Substitutions in a minibinder against the flagellar export chaperone FliS

The target was FliS from Gammaproteobacteria.

Target sequence: MLIAGAQDRIAEARGAMERQQVARQGELVGKAISIVDNLRVSLDHSKGGELAGNLGDLYDYMQRRLVEANATSDPAILAEVHGLLGTVREGWEAIPAEFRHSAT

Starting binder: DDDEDTEANRLLSPEDRRFFRELRRAVRRGDAEAARRLARKHAEKIAASRELQGALLAVVDRPGYEAWLRKYGQ

The predicted pose of the binder on its target:
């Protein structure tokens, strides 16, 4: 599941940040950004323009915040993005499992 | 542009559309507190709304959307 993978990379980046492992921090933040970009590019704008646009902007915001978190080594920004991803995950998981087939 | 004619948009109430525009504005201006609050409310609305679930499926999970239509569509 892509959302959980992004959350895991962010949690690992926080650990690297706490240990002042700047190179490892950057690698992990970069992986999280890539996963969020995969979520963003997978949106079907032809089917849900307003909702797809909203989710796309939210994912873009997360990427900008992750860049900021890495540039400033600010764990609070990592927590912000981790929480937003958790909220998106909760919305997805509220859909009955019988309808969920794609990795999101 | 032509967002209002999509399958997902036809499932959204006017209230839902106003809510999504509010969330979009908050994220675009970088208002972290508003974005967190509105994202949370969005998750709650999905849990409570069959139509929002269908709309989200239409955007992210085509096979799921088709199953949703078979069960709830007319």
């Amino acid at each position: 599941m892509l959302i959980a993978g992004a959350q895991d990379r962010i949690a690992e980046a926080r650990g690297a940040m706490e240990r002042q492992q700047v190179a490892r921090q950057g690698e992990l933040v970069g992986k999280a950004i890539s996963i969020v970009d995969n979520l963003r590019v997978s949106l079907d704008h032809s089917k849900g323009g307003e909702l797809a646009g909203n989710l796309g902007d939210l994912y873009d915001y997360m990427q900008r915040r992750l860049v900021e978190a890495n540039a400033t080594s600010d764990p609070a920004i990592l927590a912000e993005v981790h929480g937003l991803l958790g909220t998106v995950r909760e919305g997805w998981e509220a859909i009955p499992a019988e309808f969920r087939h794609s990795a999101t | 542009d032509d967002d209002e004619d999509t399958e997902a948009n036809r499932l959204l109430s006017p209230e839902d559309r106003r809510f999504f525009r509010e969330l979009r504005r908050a994220v675009r201006r970088g208002d972290a507190e508003a974005a967190r609050r509105l994202a949370r409310k969005h998750a709650e609305k999905i849990a409570a709304s069959r139509e929002l679930q269908g709309a989200l499926l239409a955007v992210v999970d085509r096979p799921g959307y088709e199953a949703w239509l078979r069960k709830y569509g007319q």

All structures and binding effects here were computed by modelling the interface, not measured.

The first variant combined R28M, I46M and L57Y. Binder Arg28 had formed a salt bridge with target Asp57, Ile46 had rested on target Gly91, and Leu57 on target Trp92, Ile95 and Phe99. The prediction: a far worse binder. No reliable complex emerged, so the lost charge pair and the reshaped hydrophobic contacts were both suspects.

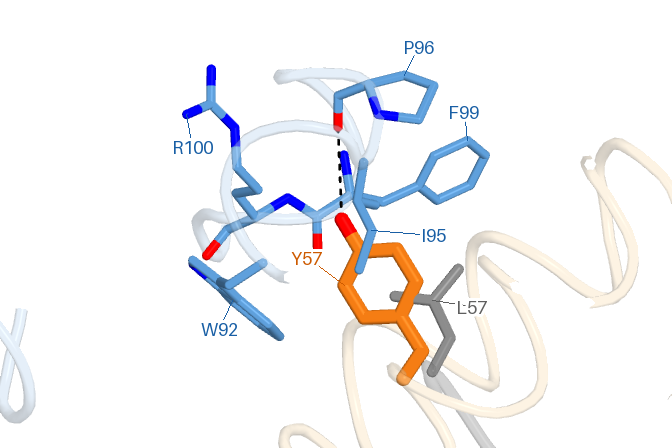
L57Y near Trp92, Ile95 and Phe99, with the old side chain gray, the new one orange and target residues blue. The close-ups each come from a single predicted structure, whose polar contacts are dashed; the description keeps to bonds found in a majority of the models.

Next came N9A, A43M and A58N. Binder Asn9 had hydrogen-bonded to the target's Glu50 backbone, while Ala43 had grazed target Thr87 and Gly91, and Ala58 target Asp44 and Lys47. For predicted binding, this set was highly detrimental. The binder could not be placed with confidence; possibly the alanine sites lacked room for larger side chains.

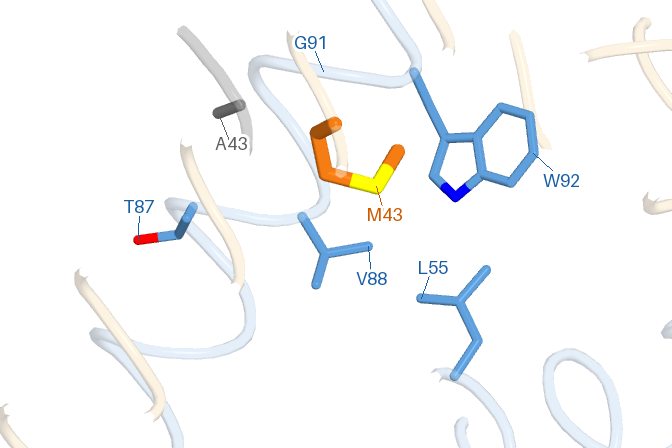
A43M near target Thr87, Val88 and Gly91.

T6D, A39S and R40Q followed. Binder Thr6 had lain along target Lys47, Gly48 and Gly49, Ala39 had touched target Thr87, and Arg40 had paired with target Glu90. In this binder, the trio did not appreciably alter predicted binding, and it was set aside. Asp6 made no lasting contact, but Ser39, binder His42 and, faintly, Gln40 met Thr87. The Arg40 salt bridge therefore looked dispensable.

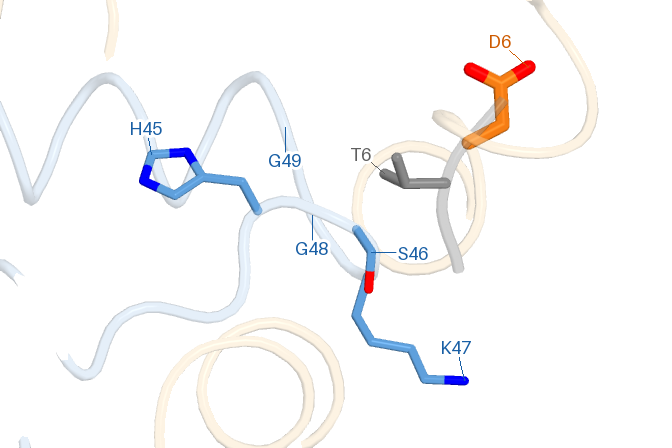
T6D beside target Lys47, Gly48 and Gly49.

Another variant carried R40K, Q53L and L56W. Binder Arg40 had bridged to target Glu90, Gln53 had touched target Ile95, and Leu56 had sat against target Leu51 and Ile95. The modelled result: a much worse binder, with no trustworthy pose. Since position 40 had tolerated glutamine, the other substitutions were likelier culprits, particularly the bulky tryptophan.

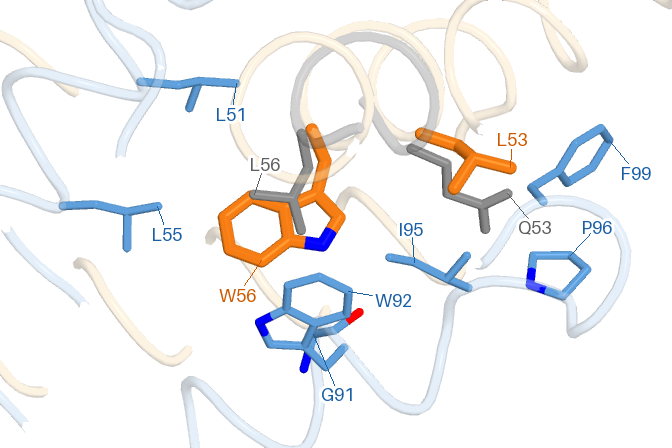
L56W and Q53L near target Leu51, Trp92 and Ile95.

I46Y was paired with K71F. Binder Ile46 had covered target Gly91, and Lys71 had touched target Phe99 while pairing with Glu98. For binding to the target, the pair was predicted to be severely detrimental. No dependable structure resulted. Tyrosine may have been too large against the helix surface at Gly91, and phenylalanine could not keep the salt bridge.

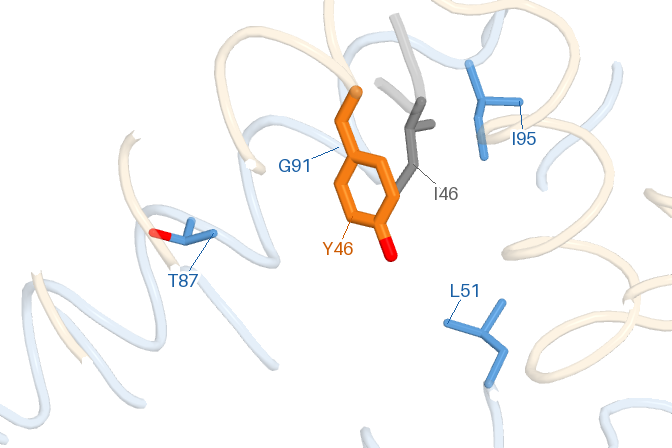
I46Y near target Thr87, Gly91 and Ile95.

Then came A35L, A47K and V59H. Binder Ala35 and Ala47 had only brushed target Leu84 and Ala94, respectively. Val59 had nestled among target Leu43, Gly48, Leu51 and Ala52, with a backbone hydrogen bond to Asp44. Together, the substitutions reduced predicted binding. Leu35 reached target Tyr61, and the binder's new Lys47 paired with target Glu90. However, His59, though still bonded to Asp44, lost Leu43 and Gly48, and binder Glu7 and Ala8 lost their backbone bonds to target Lys47. Histidine probably fitted valine's nonpolar niche poorly.

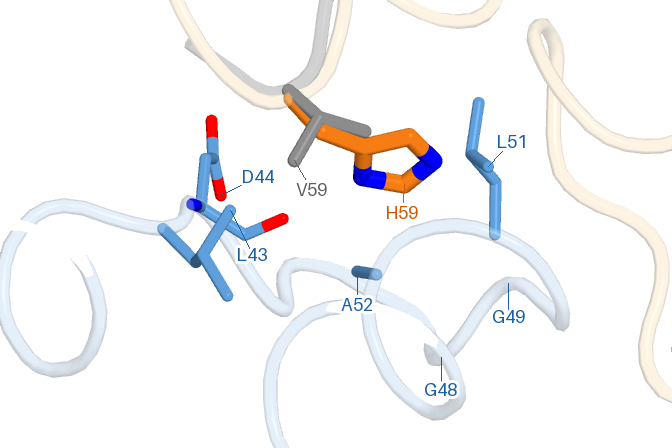
V59H among target Leu43, Asp44, Gly48, Leu51 and Ala52.

D1S and E7P altered the binder's N-terminus. Asp1 had made no steady contact, whereas Glu7 had held target Lys47 through packing, a salt bridge and a backbone hydrogen bond. The prediction: a better binder, which became the current lead. Ser1 stayed free, Pro7 kept only the packing, and binder Tyr65 also met that lysine. The contacts hardly explained the gain, though proline may have stiffened the start of the first helix.

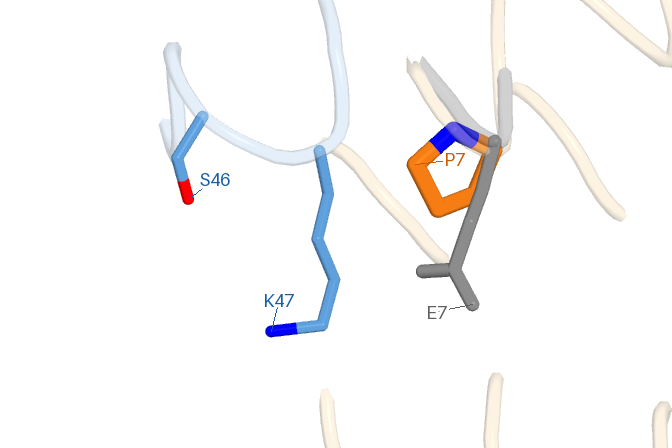
E7P beside target Ser46 and Lys47.

D2N and L56D were tried on that lead. Binder Asp2 had touched target Glu50, and Leu56 had lain against target Leu51 and Ile95. For modelled binding, the pair was strongly detrimental, leaving no credible pose. Burying a carboxylate between hydrophobic residues is costly, which made L56D the likelier cause.

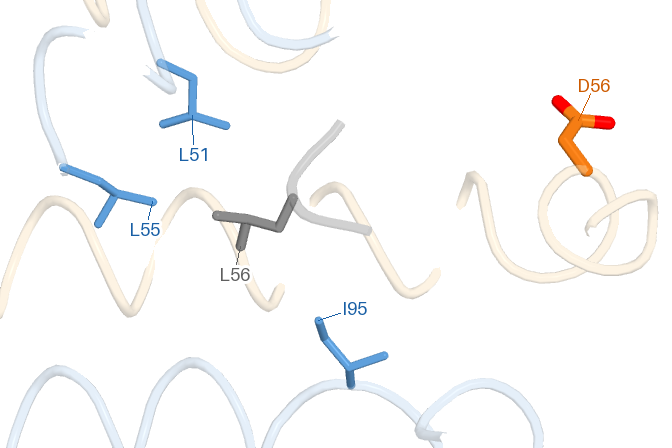
L56D near target Leu51, Leu55 and Ile95, with the variant overlaid on the earlier pose.

I46Y returned with D61F and G64T. Binder Ile46 had contacted target Gly91 and Ala94. Asp61 had touched target Trp92 and His101, hydrogen-bonding to the latter's backbone, and Gly64 had skimmed target Phe99 and His101. In this binder, the set sharply reduced predicted binding, and placement was unreliable. Phenylalanine could not supply aspartate's hydrogen bond, but I46Y, shared with an earlier collapse, was also suspect.

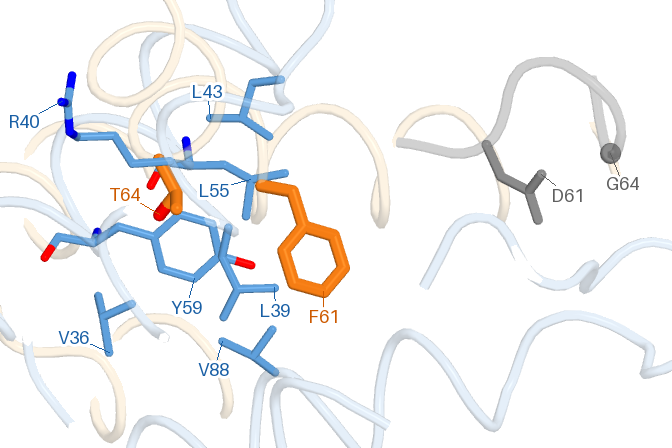
D61F and G64T, overlaid on the earlier pose, with target Leu39, Arg40, Leu43 and Tyr59.

D2N was then combined with R21M. Both original binder residues had met target Glu50, Asp2 by simple contact and Arg21 through a salt bridge. The computed outcome: a worse binder. Asn2 had no stable partner, and Met21 merely grazed target Asn54. Losing the positive charge beside Glu50 was a plausible reason.

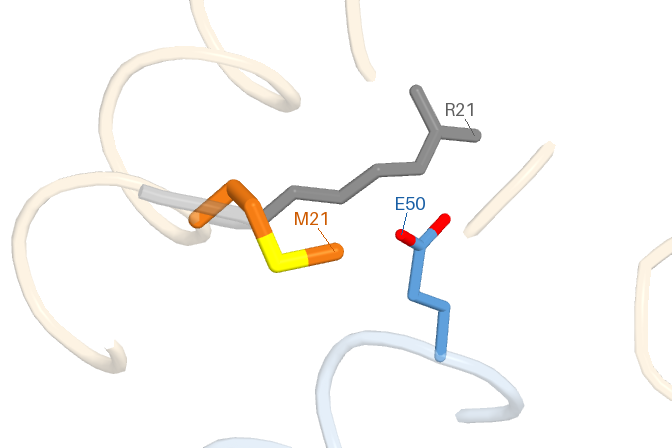
R21M beside target Glu50.

F20I, Q53R and G64P came next. Binder Phe20 had leaned on target Leu51, its backbone hydrogen-bonding to Asn54. Gln53 had touched target Pro96, and Gly64 had lightly met target Phe99 and His101. For binding to the target, these were predicted to be very detrimental. The binder shifted: Ile20 only brushed target Glu50 and Asn54, Arg53 met Ile95, and Pro64 lost contact. Binder Arg17 also lost its salt bridge to Glu50. The missing aromatic ring or a proline-distorted helix could have been responsible.

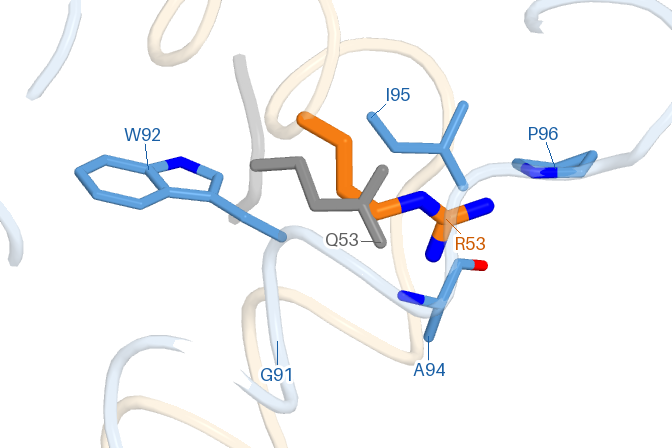
Q53R near target Ile95 and Pro96, with the old binder overlaid on the new pose.

P63T and W68L changed binder residues that had rested on target His101 and Phe99, respectively. In this binder, they left predicted binding about the same and were not kept. The pose moved, with Thr63 disengaged and Leu68 faintly touching target Leu2, Asn38 and Ser42. Binder Arg24 replaced Arg17 as partner to target Glu50, so rearranged contacts may have offset the losses.

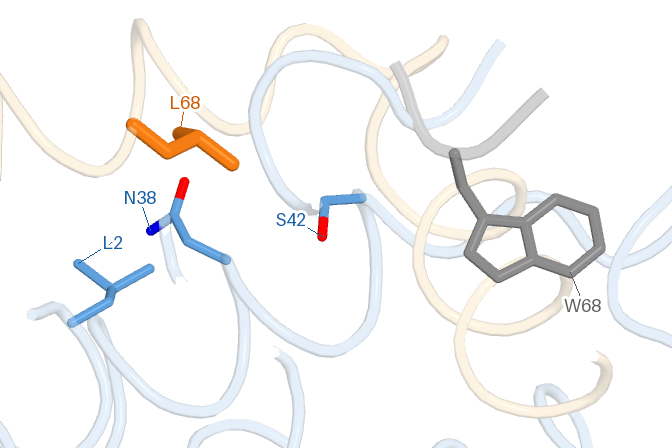
W68L near target Leu2, Asn38 and Ser42, with the old binder overlaid on the new pose.

R28M and L57Y reappeared, now with D61E. Binder Arg28 had paired with target Asp57, Leu57 had touched target Ile95 and Phe99, and Asp61 had met target Trp92 and the His101 backbone. The prediction: a far worse binder, without a convincing complex. This repeat cast suspicion on R28M or L57Y but did not separate them.

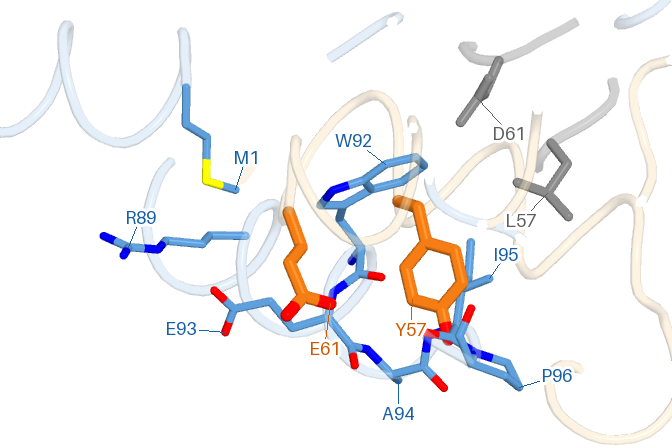
D61E and L57Y near target Trp92, Glu93 and Ile95, with the variant overlaid on the earlier pose.

A35M and A58D replaced binder alanines that had grazed target Leu84 and contacted target Lys47, respectively. For computed binding, the pair was heavily detrimental. Met35 reached target Tyr61 and Leu84. Asp58 touched the lysine without forming a salt bridge, while binder Thr6 and Pro7 lost hold of it. A larger residue at 58 may have crowded out the N-terminal segment, which would also fit the earlier A58N result.

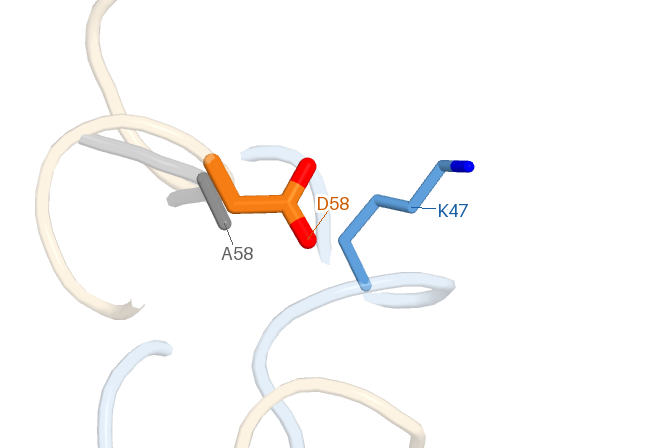
A58D beside target Lys47.

N9D, V27L and A47K were tested together. Binder Asn9 had bonded to the target's Glu50 backbone, Val27 had contacted target Asp57, Leu58 and Tyr61, and Ala47 had brushed target Ala94. In this binder, the set boosted predicted binding and became the current lead. Asp9 kept the hydrogen bond despite the nearby like charge. Leu27 retained valine's contacts and added a backbone hydrogen bond to target Arg64. Binder Lys47 touched Ala94 and again paired with target Glu90. These additions probably helped, although none was isolated, and A47K had also appeared in a poorer variant.

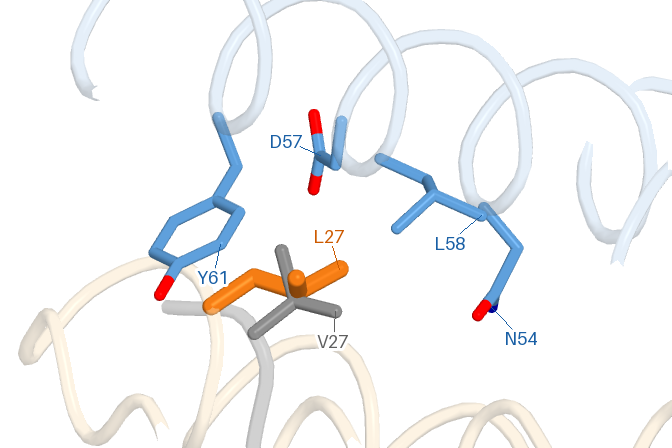
V27L near target Asp57, Leu58 and Tyr61.

A39T and A67E followed. Binder Ala39 had lightly touched target Leu84 and Thr87, and Ala67 had lain on target Phe99. The modelled outcome: essentially no change in binding, so the current lead stayed. Thr39 sat more snugly against the same residues and Glu67 still met Phe99, suggesting that both sites had some spare room.

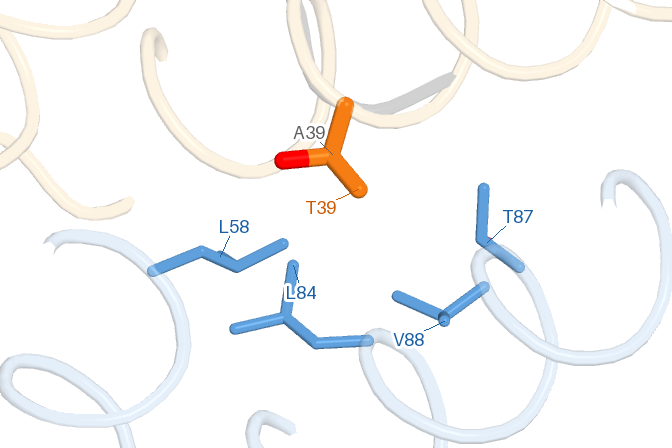
A39T near target Leu84 and Thr87.

The best design overall carried D1S, E7P, N9D, V27L and A47K. It was predicted to bind far better than the starting binder, with a confidently modelled interface.

Final binder: SDDEDTPADRLLSPEDRRFFRELRRALRRGDAEAARRLARKHAEKIKASRELQGALLAVVDRPGYEAWLRKYGQ

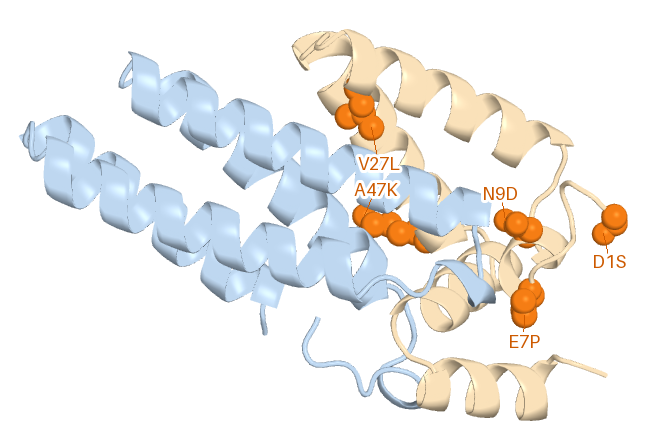
The final complex, with the target pale blue, the binder pale orange and substituted side chains as orange spheres.

The predictions favored a core of medium-sized aliphatic binder residues: Ile46 on target Gly91, Leu56 and Leu57 against target Trp92 and Ile95, and Val59 among target Leu43, Leu51 and Ala52. Around it, they favored binder Phe20 on target Leu51, Leu27 on target Leu58 and Tyr61, and Asp61 bonding to the target's His101 backbone. Target Glu50, Asp57, Glu90 and Glu98 suited basic partners, namely binder Arg17 or Arg21, Arg24 and Arg28, Lys47, and Lys71, respectively. Target Lys47 suited binder Pro7 and a backbone bond from Ala8.

Binder positions 6, 39, 40, 63, 67 and 68 tolerated the changes in the neutral variants. Since substitutions always came in groups, individual blame remained inferred, but the predictions argued against aromatic or charged replacements in the core, enlarging Ala43 or Ala58, and removing Arg21 or Arg28.